# Redesigning a Minibinder for a Peptidoglycan Binding-like Domain Protein

The target is a protein from Alphaproteobacteria that contains a peptidoglycan binding-like domain. Its site combines helices with loops and presents nonpolar, polar and charged groups. The binder, a 93-residue miniprotein, meets it with two helices.

Target sequence: MPLRSQLFRDDARLQGCLVEDRWHVTPGSAGDYVHRIQVALMQLDGLRIDAGELAAKRYGTSTAAAVLQFKQNRDIVNRAYQTQADDIVGKMTIAALDEEMLEAERSRTITSETHICSFDQKSDFEV

Starting binder sequence: DFLEDFRRFLRFMARILEQMAEDYRQRVREEVAQVREQAAGLSEADRANAVAQQRAYLRLQYELDLQDGVRLQIQNFREYMERKRRREEEEQQ

In silico complex, binder last:
Amino acid sequence: MPLRSQLFRDDARLQGCLVEDRWHVTPGSAGDYVHRIQVALMQLDGLRIDAGELAAKRYGTSTAAAVLQFKQNRDIVNRAYQTQADDIVGKMTIAALDEEMLEAERSRTITSETHICSFDQKSDFEV
Amino acid sequence: DFLEDFRRFLRFMARILEQMAEDYRQRVREEVAQVREQAAGLSEADRANAVAQQRAYLRLQYELDLQDGVRLQIQNFREYMERKRRREEEEQQ
């Protein structure tokens, strides 16, 4: 099942993270996909990300600590390989982030699709 | 014809984007003020960080909303032009 949240659904790198272990996201990564993870961590659990890492969109020490804390808060452990959570965003973590972000987005009326006029020659486009 | 429809579409898009920008600015004012109040017991550094994190979140959400909004309206314009084309073909029978 693909990522569905507005935050994640259009990011091809994170779609790969959901389906293949080799695409998991680890310390040292940088880019827009890291920034989306950082935003989710801050929004969902209020976790602190160092301003330098946030500005650089870099998965550094504070991002790694926030990932670990999020996983601990939800007991996210791949029992096939581990006995405790680590600081890596794999399939289980990105799926949990996406599900929770989707729910948060639904609770917040950010999009105006229900309130916004659609383009149509017959609509209230203008007078 | 196509050019007139496209000009109308561009004017419509300009209004939508302007409204989204105003809504975003208002939301930033409101939510940053709220975060500052909630962080009143923190150090100046921790309060500044909380504000910076809220601003980063709001900006990313606004950028994604713009992306979704533009994509939706381009699709609506394409569907409008297709309905018009079909109507013109039916009139030729």
């Amino acid at each position: 099942m693909p990522l569905r949240s507005q935050l994640f659904r259009d990011d091809a790198r994170l779609q790969g993270c959901l389906v293949e272990d080799r695409w998991h996201v680890t310390p040292g990564s940088a880019g827009d996909y890291v920034h989306r993870i950082q935003v989710a961590l801050m929004q969902l659990d209020g976790l602190r990300i160092d301003a330098g890492e946030l500005a650089a969109k870099r998965y550094g020490t504070s991002t790694a600590a926030a990932v670990l804390q999020f996983k601990q808060n939800r007991d996210i452990v791949n029992r096939a390989y581990q006995t405790q959570a680590d600081d890596i965003v794999g399939k289980m973590t990105i799926a949990a982030l996406d599900e929770e972000m989707l729910e948060a987005e639904r609770s917040r009326t950010i999009t105006s699709e229900t309130h916004i006029c659609s383009f149509d020659q017959k609509s209230d486009f203008e007078v | 014809d196509f050019l007139e429809d496209f000009r109308r579409f561009l004017r419509f898009m300009a209004r939508i984007l302007e409204q989204m920008a105003e809504d975003y600015r208002q939301r930033v004012r409101e939510e940053v003020a709220q975060v500052r109040e909630q962080a009143a017991g923190l150090s100046e550094a921790d309060r500044a960080n909380a504000v910076a994190q809220q601003r980063a979140y709001l900006r990313l959400q606004y950028e994604l909303d713009l992306q979704d909004g533009v994509r939706l309206q381009i699709q609506n314009f394409r569907e409008y032009m297709e309905r018009k084309r079909r109507r013109e073909e039916e009139e030729q029978q």

All structures and binding effects described here are computed, and none is measured. Each mutant is made from the best design so far, called the baseline, and compared with it. Replacements are always in the binder.

## Q53R and N76Y

The Q53R/N76Y mutant is predicted to lose much of its affinity for the target. In the baseline, Q53 in helix 2 lies against target M42 and L54 and hydrogen-bonds to the backbone of target L47 and I49, while N76 hydrogen-bonds to target S118. The mutant cannot be placed reliably on the target. Larger side chains may disrupt these close polar fits, though either replacement could be responsible. The baseline stands.

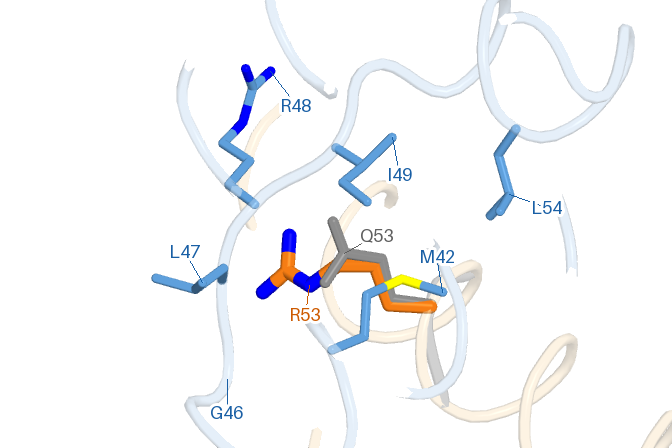
Q53R beside target M42, L47, R48, I49 and L54, with the old side chain gray, the new one orange and target residues blue. In every panel, a dashed line is a polar contact in that particular model; the text goes by what most predictions agree on, which may be fewer bonds.

## G69A

Swapping in G69A is expected to make the binder stronger. Neither residue keeps up a contact with the target, so the interface offers no direct explanation. Position 69 lies in helix 2, and alanine favors a helix more than flexible glycine does, so it may steady the binding surface. G69A enters the baseline.

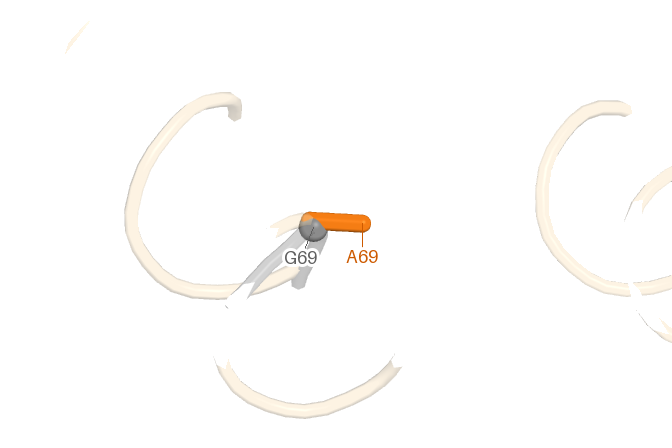
G69A, with no target residue near enough to draw.

## Q19D and Q73N

The Q19D/Q73N mutant is predicted to be better able to bind the target. Position 19, in helix 1, makes no lasting contact in either form. In helix 2, Q73 touches target S118 and hydrogen-bonds to the backbone of target C117 and F119; the shorter N73 bonds to the backbone of H115 and C117 instead.

Elsewhere, binder M20 meets target H115, binder L72 meets target I116, and binder N76 bonds to the target C117 backbone, although binder F12 leaves target S118. A shorter amide may let this target loop settle closer, but the two replacements are not tested separately. Both are carried forward.

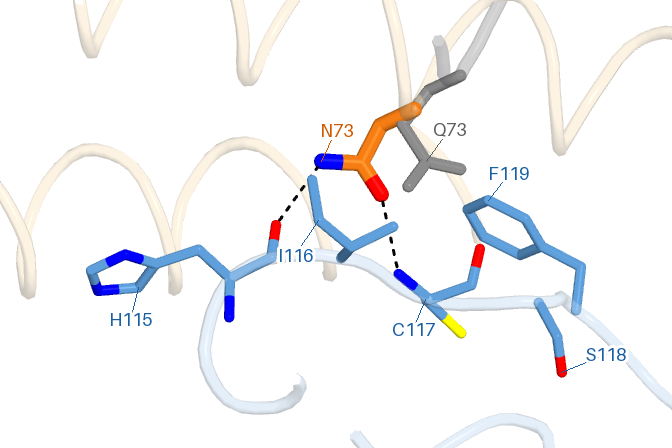
Q73N beside the target loop from H115 to F119.

## M20R and R59E

The M20R/R59E mutant shows a large predicted loss of affinity. M20, in helix 1, rests against target H115, whereas arginine only grazes target T114. Binder N73 and N76 also lose their backbone hydrogen bonds to that loop. Position 59, in helix 2, has no regular partner either way. A charge at 20 may unseat the loop, though R59E could contribute. Neither is kept.

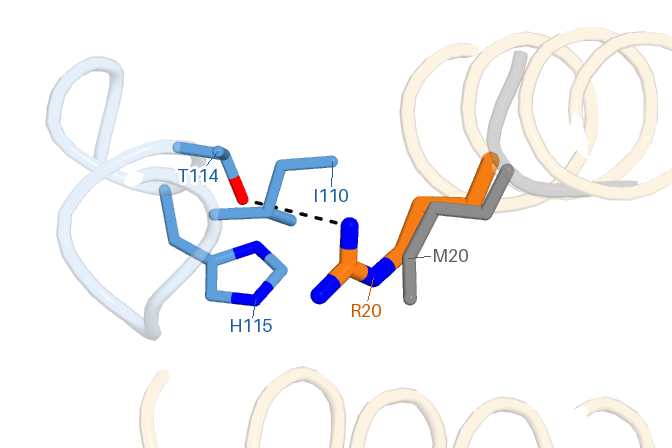
M20R near target I110, T114 and H115.

## F12Y

Swapping in F12Y is expected to leave a weaker binder. F12, in helix 1, nestles against target C117 and F119, but tyrosine contacts target F125 instead. Binder R8 loses F125, and binder N73 and N76 lose contacts with C117 and F119, respectively. The added hydroxyl probably fits poorly in this nonpolar cluster. F12 stays.

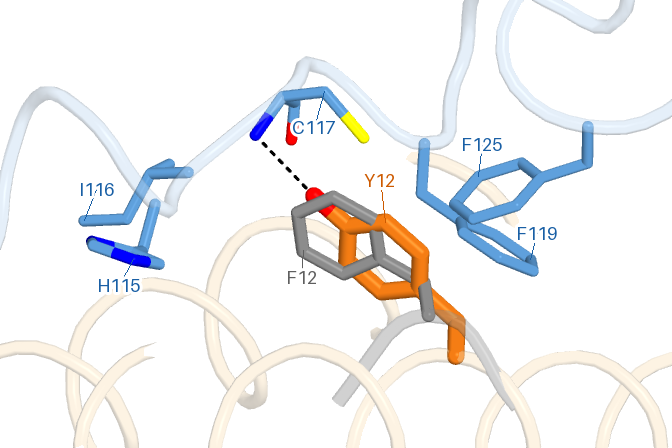
F12Y among target H115, I116, C117, F119 and F125.

## R15K and A56T

The R15K/A56T mutant is predicted to be much less able to bind. Position 15, in helix 1, holds no persistent contact here. A56, in helix 2, brushes target H35 and L54; threonine brushes target H35, V39 and M42, and binder N49 loses target D50. These small shifts hardly explain so large an effect, although branched threonine is less suited to a helix than alanine. The baseline is unchanged.

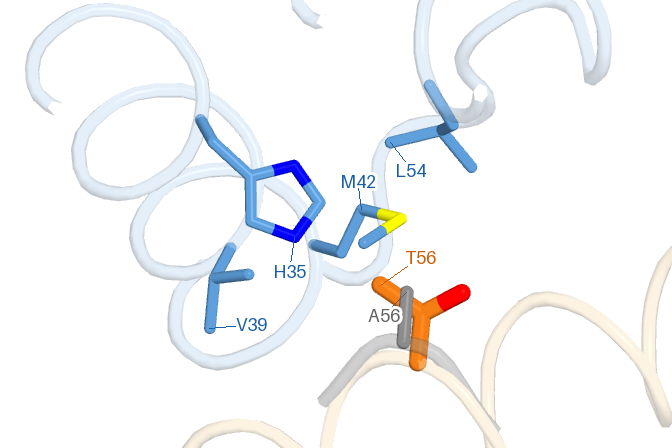
A56T near target H35, V39, M42 and L54.

## A69I and N73T

The A69I/N73T mutant is predicted to lose affinity sharply. A69 lightly touches target I116, while isoleucine reaches target S112. Threonine at 73 gives up asparagine's hydrogen bonds to the backbone of target H115 and C117, probably because it is too short. Farther away, binder D46 and N49 lose contacts with target R48, I49 and D50. Both new residues branch close to the backbone and may also strain helix 2. Neither is retained.

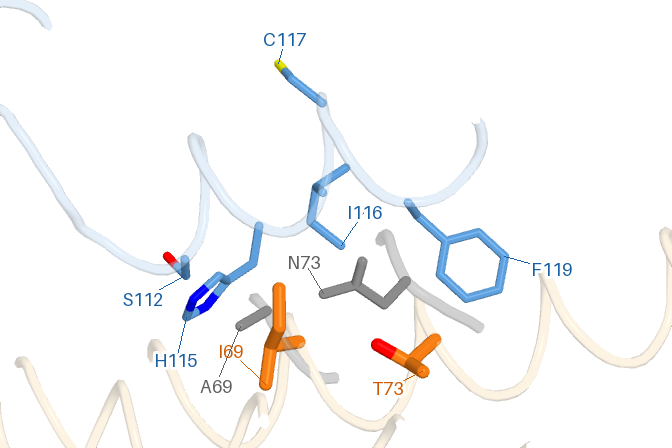
N73T and A69I with target S112, H115, I116, C117 and F119.

## M20E

Swapping in M20E is expected to leave a much weaker binder. Glutamate merely skims target H115 and I116, where methionine sits firmly against H115. Binder F12 gains target S118, but binder N49 and Q53 lose contacts with target I49, D50 and L54. Taken with the earlier arginine mutant, this suggests that position 20 needs a nonpolar surface rather than a charge of either sign. M20 remains.

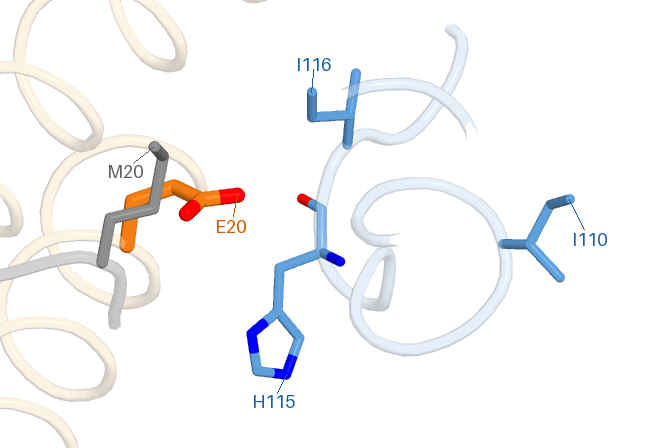
M20E near target I110, H115 and I116.

## F6S

The F6S mutant is predicted to bind about as well as the baseline. Position 6, in helix 1, does not engage the target with either side chain, which probably explains the tolerance. Binder R8 gains a contact with target K122, to no evident benefit. The baseline keeps F6.

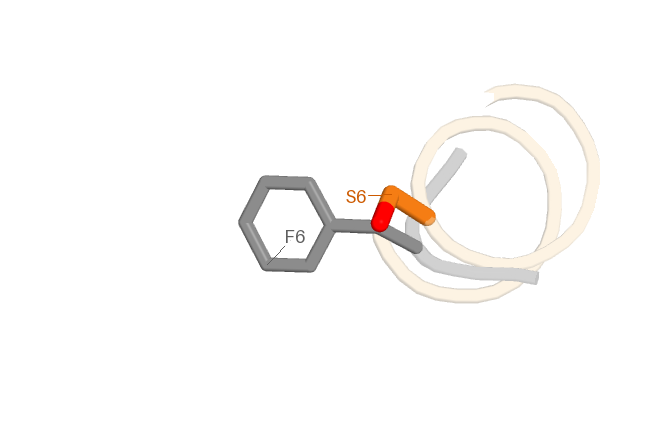
F6S, with no target residue close enough to show.

## F12M

The F12M mutant is predicted to lose affinity. Methionine preserves the contacts with target C117 and F119 and adds F125. Binder D23 gains a hydrogen bond to target H115, while binder N76 loses F119. New contacts evidently need not mean a better fit: a flexible chain may support this cluster less well than a flat, nonpolar ring. F12 is retained.

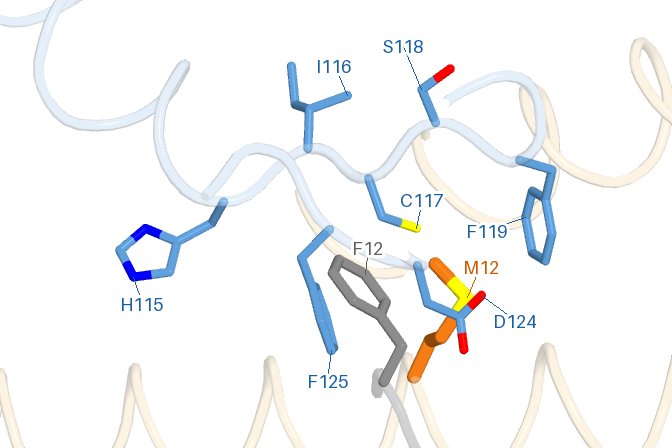
F12M with nearby target residues, including C117, F119 and F125.

## N49D and Q53S

Swapping in N49D and Q53S is expected to weaken binding greatly. In helix 2, N49 lies along target R48, D50 and A51 and hydrogen-bonds to the backbone of target I49 and A51. Aspartate retains only a glancing contact with A51. Serine at 53 keeps target M42 but loses R48, L54 and the backbone bonds to L47 and I49. Aspartate lacks the amide's hydrogen-bond donor and serine lacks glutamine's reach, so both plausibly contribute. The baseline stands.

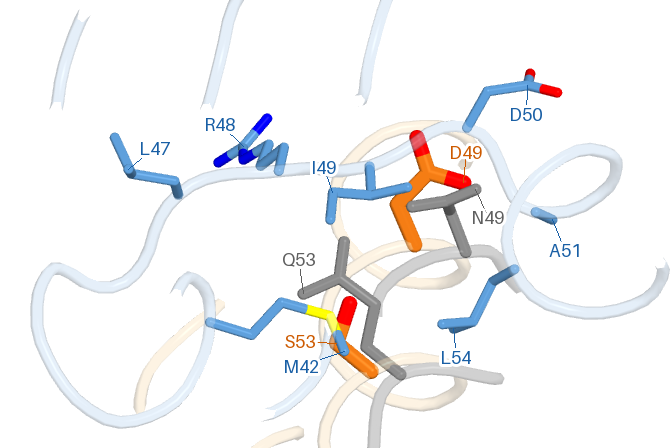
Q53S and N49D beside target M42, L54 and the segment from L47 to A51.

## D46K

The D46K mutant is predicted to be less able to bind. D46, in helix 2, forms a salt bridge with target R48. Lysine scarcely reaches that arginine, and binder N49 loses target D50. Exchanging attraction for repulsion is the likely cause. D46 stays.

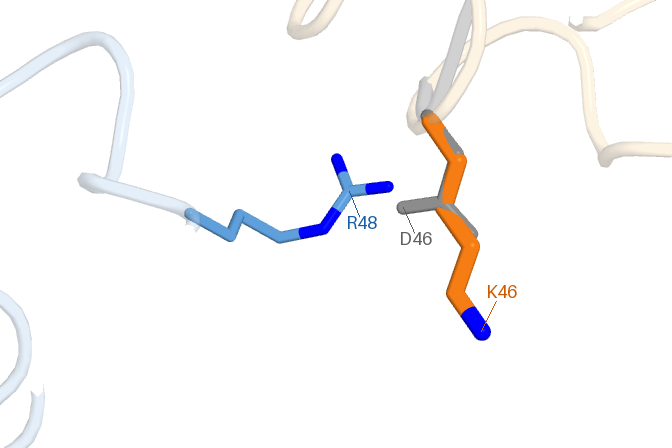
D46K beside target R48.

## R71K and F77E

The R71K/F77E mutant shows a steep predicted fall in affinity. Both positions lie in helix 2. Lysine at 71 preserves the salt bridge with target D10 and avoids arginine's proximity to the positive target R9. Glutamate at 77 trades contact with target F119 for a salt bridge with target K122. Binder F12 gains K122, but binder F9 loses F119, and binder N73 loses its backbone bonds. An exposed charge pair probably cannot repay the lost aromatic packing, although F77E is not tested alone. Neither replacement is kept.

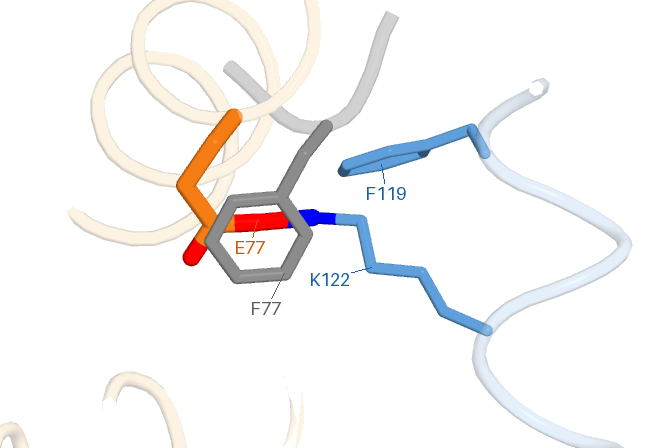
F77E with target F119 and K122.

## D23I and L60F

Swapping in D23I and L60F is expected to leave a far weaker binder. D23, in helix 1, only brushes target H115, whereas L60, in helix 2, fits against target L7, R36 and V39. The mutant yields no dependable model of the complex. Phenylalanine may be too bulky for leucine's niche, but D23I cannot be excluded as the cause. The baseline is unchanged.

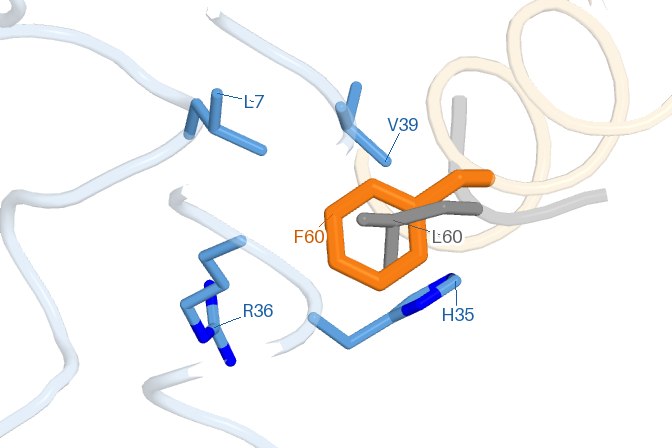
L60F among target L7, H35, R36 and V39.

## N49D and R59W

The N49D/R59W mutant is predicted to be far less able to bind. Position 59 again has no lasting partner. D49 loses asparagine's backbone hydrogen bonds and only skims target R48 and A51. Both mutants containing N49D fare badly, which points to a need for the neutral amide, perhaps also because target D50 repels aspartate. Neither isolates that replacement, however. The baseline stands.

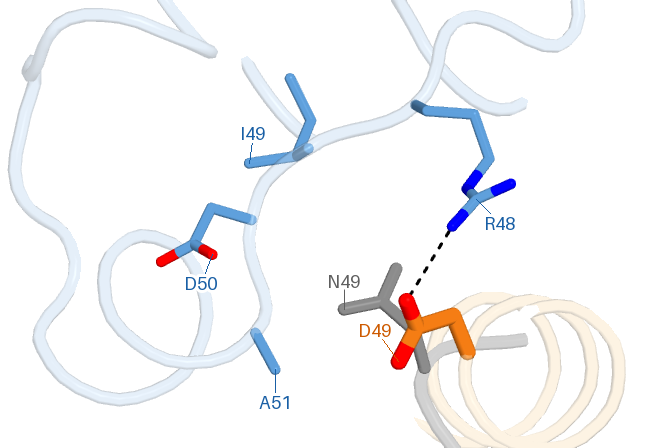
N49D beside target R48, I49, D50 and A51.

## F12Y and D65Y

The F12Y/D65Y mutant is predicted to lose much of its affinity. In the baseline, F12 contacts target C117 and F119, while D65, in helix 2, hydrogen-bonds to target Q6 and pairs with target R108. The mutant's position on the target is uncertain. F12Y alone carries a smaller predicted penalty, so removing the acid at 65 probably adds to the damage. Neither is carried forward.

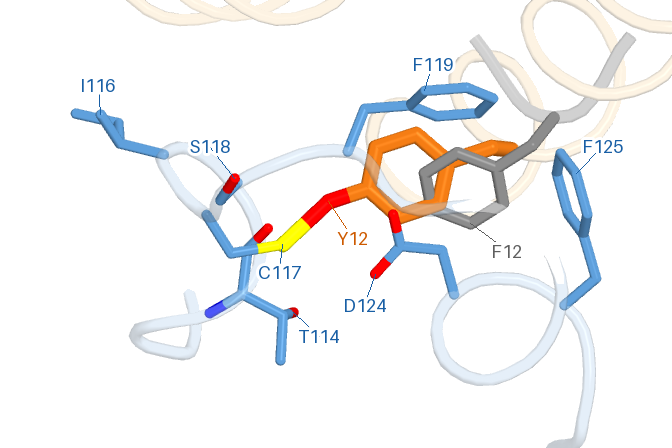
F12Y with surrounding target residues, including C117, F119 and F125.

## I16D

Swapping in I16D is expected to weaken the binder severely. I16, in helix 1, makes only light contact with target T114 and H115, yet with aspartate no reliable binding arrangement emerges. A charge between binder F12 and M20 may disrupt a nonpolar face that supports the target loop or the binder's own fold. The replacement is discarded.

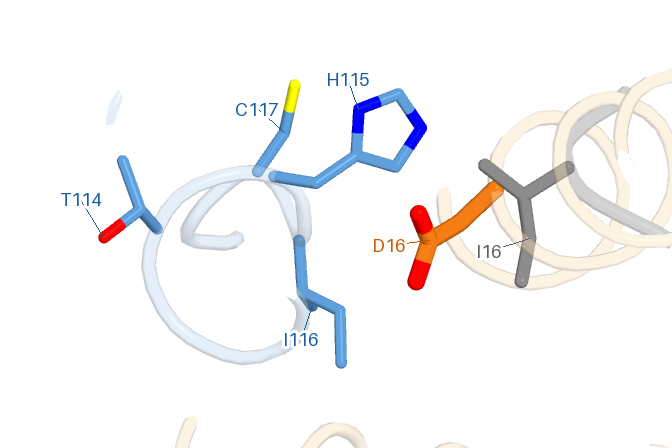
I16D near target T114, H115, I116 and C117.

## I16V and Y57I

The I16V/Y57I mutant is predicted to be better able to bind. Valine sits more firmly against target H115 than isoleucine does. In helix 2, Y57 contacts target Q43, while I57 contacts both M42 and Q43. Binder Q61 gains a hydrogen bond to Q43, although binder N49 and Q53 lose target D50 and L54, respectively. Smaller nonpolar side chains may permit a closer fit, but the credit cannot be divided. Both enter the baseline.

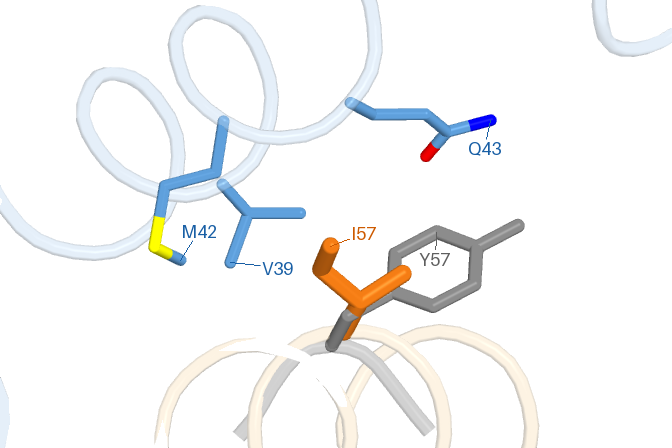
Y57I beside target V39, M42 and Q43.

## R27E and I57H

The R27E/I57H mutant is predicted to lose affinity. R27, in helix 1, sits near the similarly charged target R108; glutamate removes that pairing but forms no stable contact. Histidine at 57 touches and hydrogen-bonds to target Q43 but loses M42. Binder Q61 switches from target Q43 to R108, and binder Q53 regains target L54. Losing nonpolar contact with M42 may outweigh these gains, though R27E could share responsibility. Neither is kept.

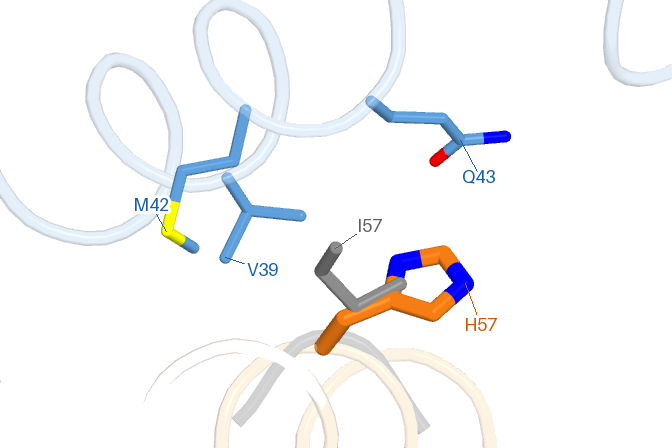
I57H beside target V39, M42 and Q43.

## The resulting design

The best design carries I16V, Q19D, Y57I, G69A and Q73N. It is predicted to bind far better than the starting binder, and its interface is modelled with confidence.

Final binder sequence: DFLEDFRRFLRFMARVLEDMAEDYRQRVREEVAQVREQAAGLSEADRANAVAQQRAILRLQYELDLQDAVRLNIQNFREYMERKRRREEEEQQ

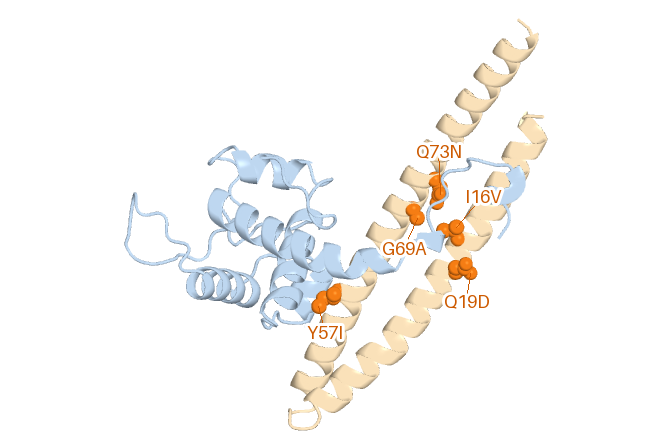
The final complex, with the target pale blue, the binder pale orange and the side chains that differ from the start as orange spheres.

## What the target asks of a binder

Along the target loop from H115 to F119, the predictions favor a nonpolar face supported by backbone hydrogen bonds. Binder F9, F12, F77 and Y80 surround target F119, with phenylalanine preferred to tyrosine or methionine at 12. Binder V16 and M20 cover target H115, and the amides of binder N73 and N76 engage the loop backbone. Nearby, alanine is favored over glycine at binder position 69.

Around target V39, M42 and Q43, the favored design uses the aliphatic binder residues A56, I57 and L60. The amides of binder N49 and Q53 hold the backbone from target L47 to A51, while binder D46 and D65 pair with target R48 and R108. Several of these preferences rest on paired replacements and are therefore less certain.

Above all, the predictions argue against charges at binder positions 16 and 20, and against reversing the charge at 46. More tentatively, they discourage extra bulk at 53, 60 and 69, removing the amides at 49, 53 and 73, and trading nonpolar packing at 57 or 77 for a new polar bond.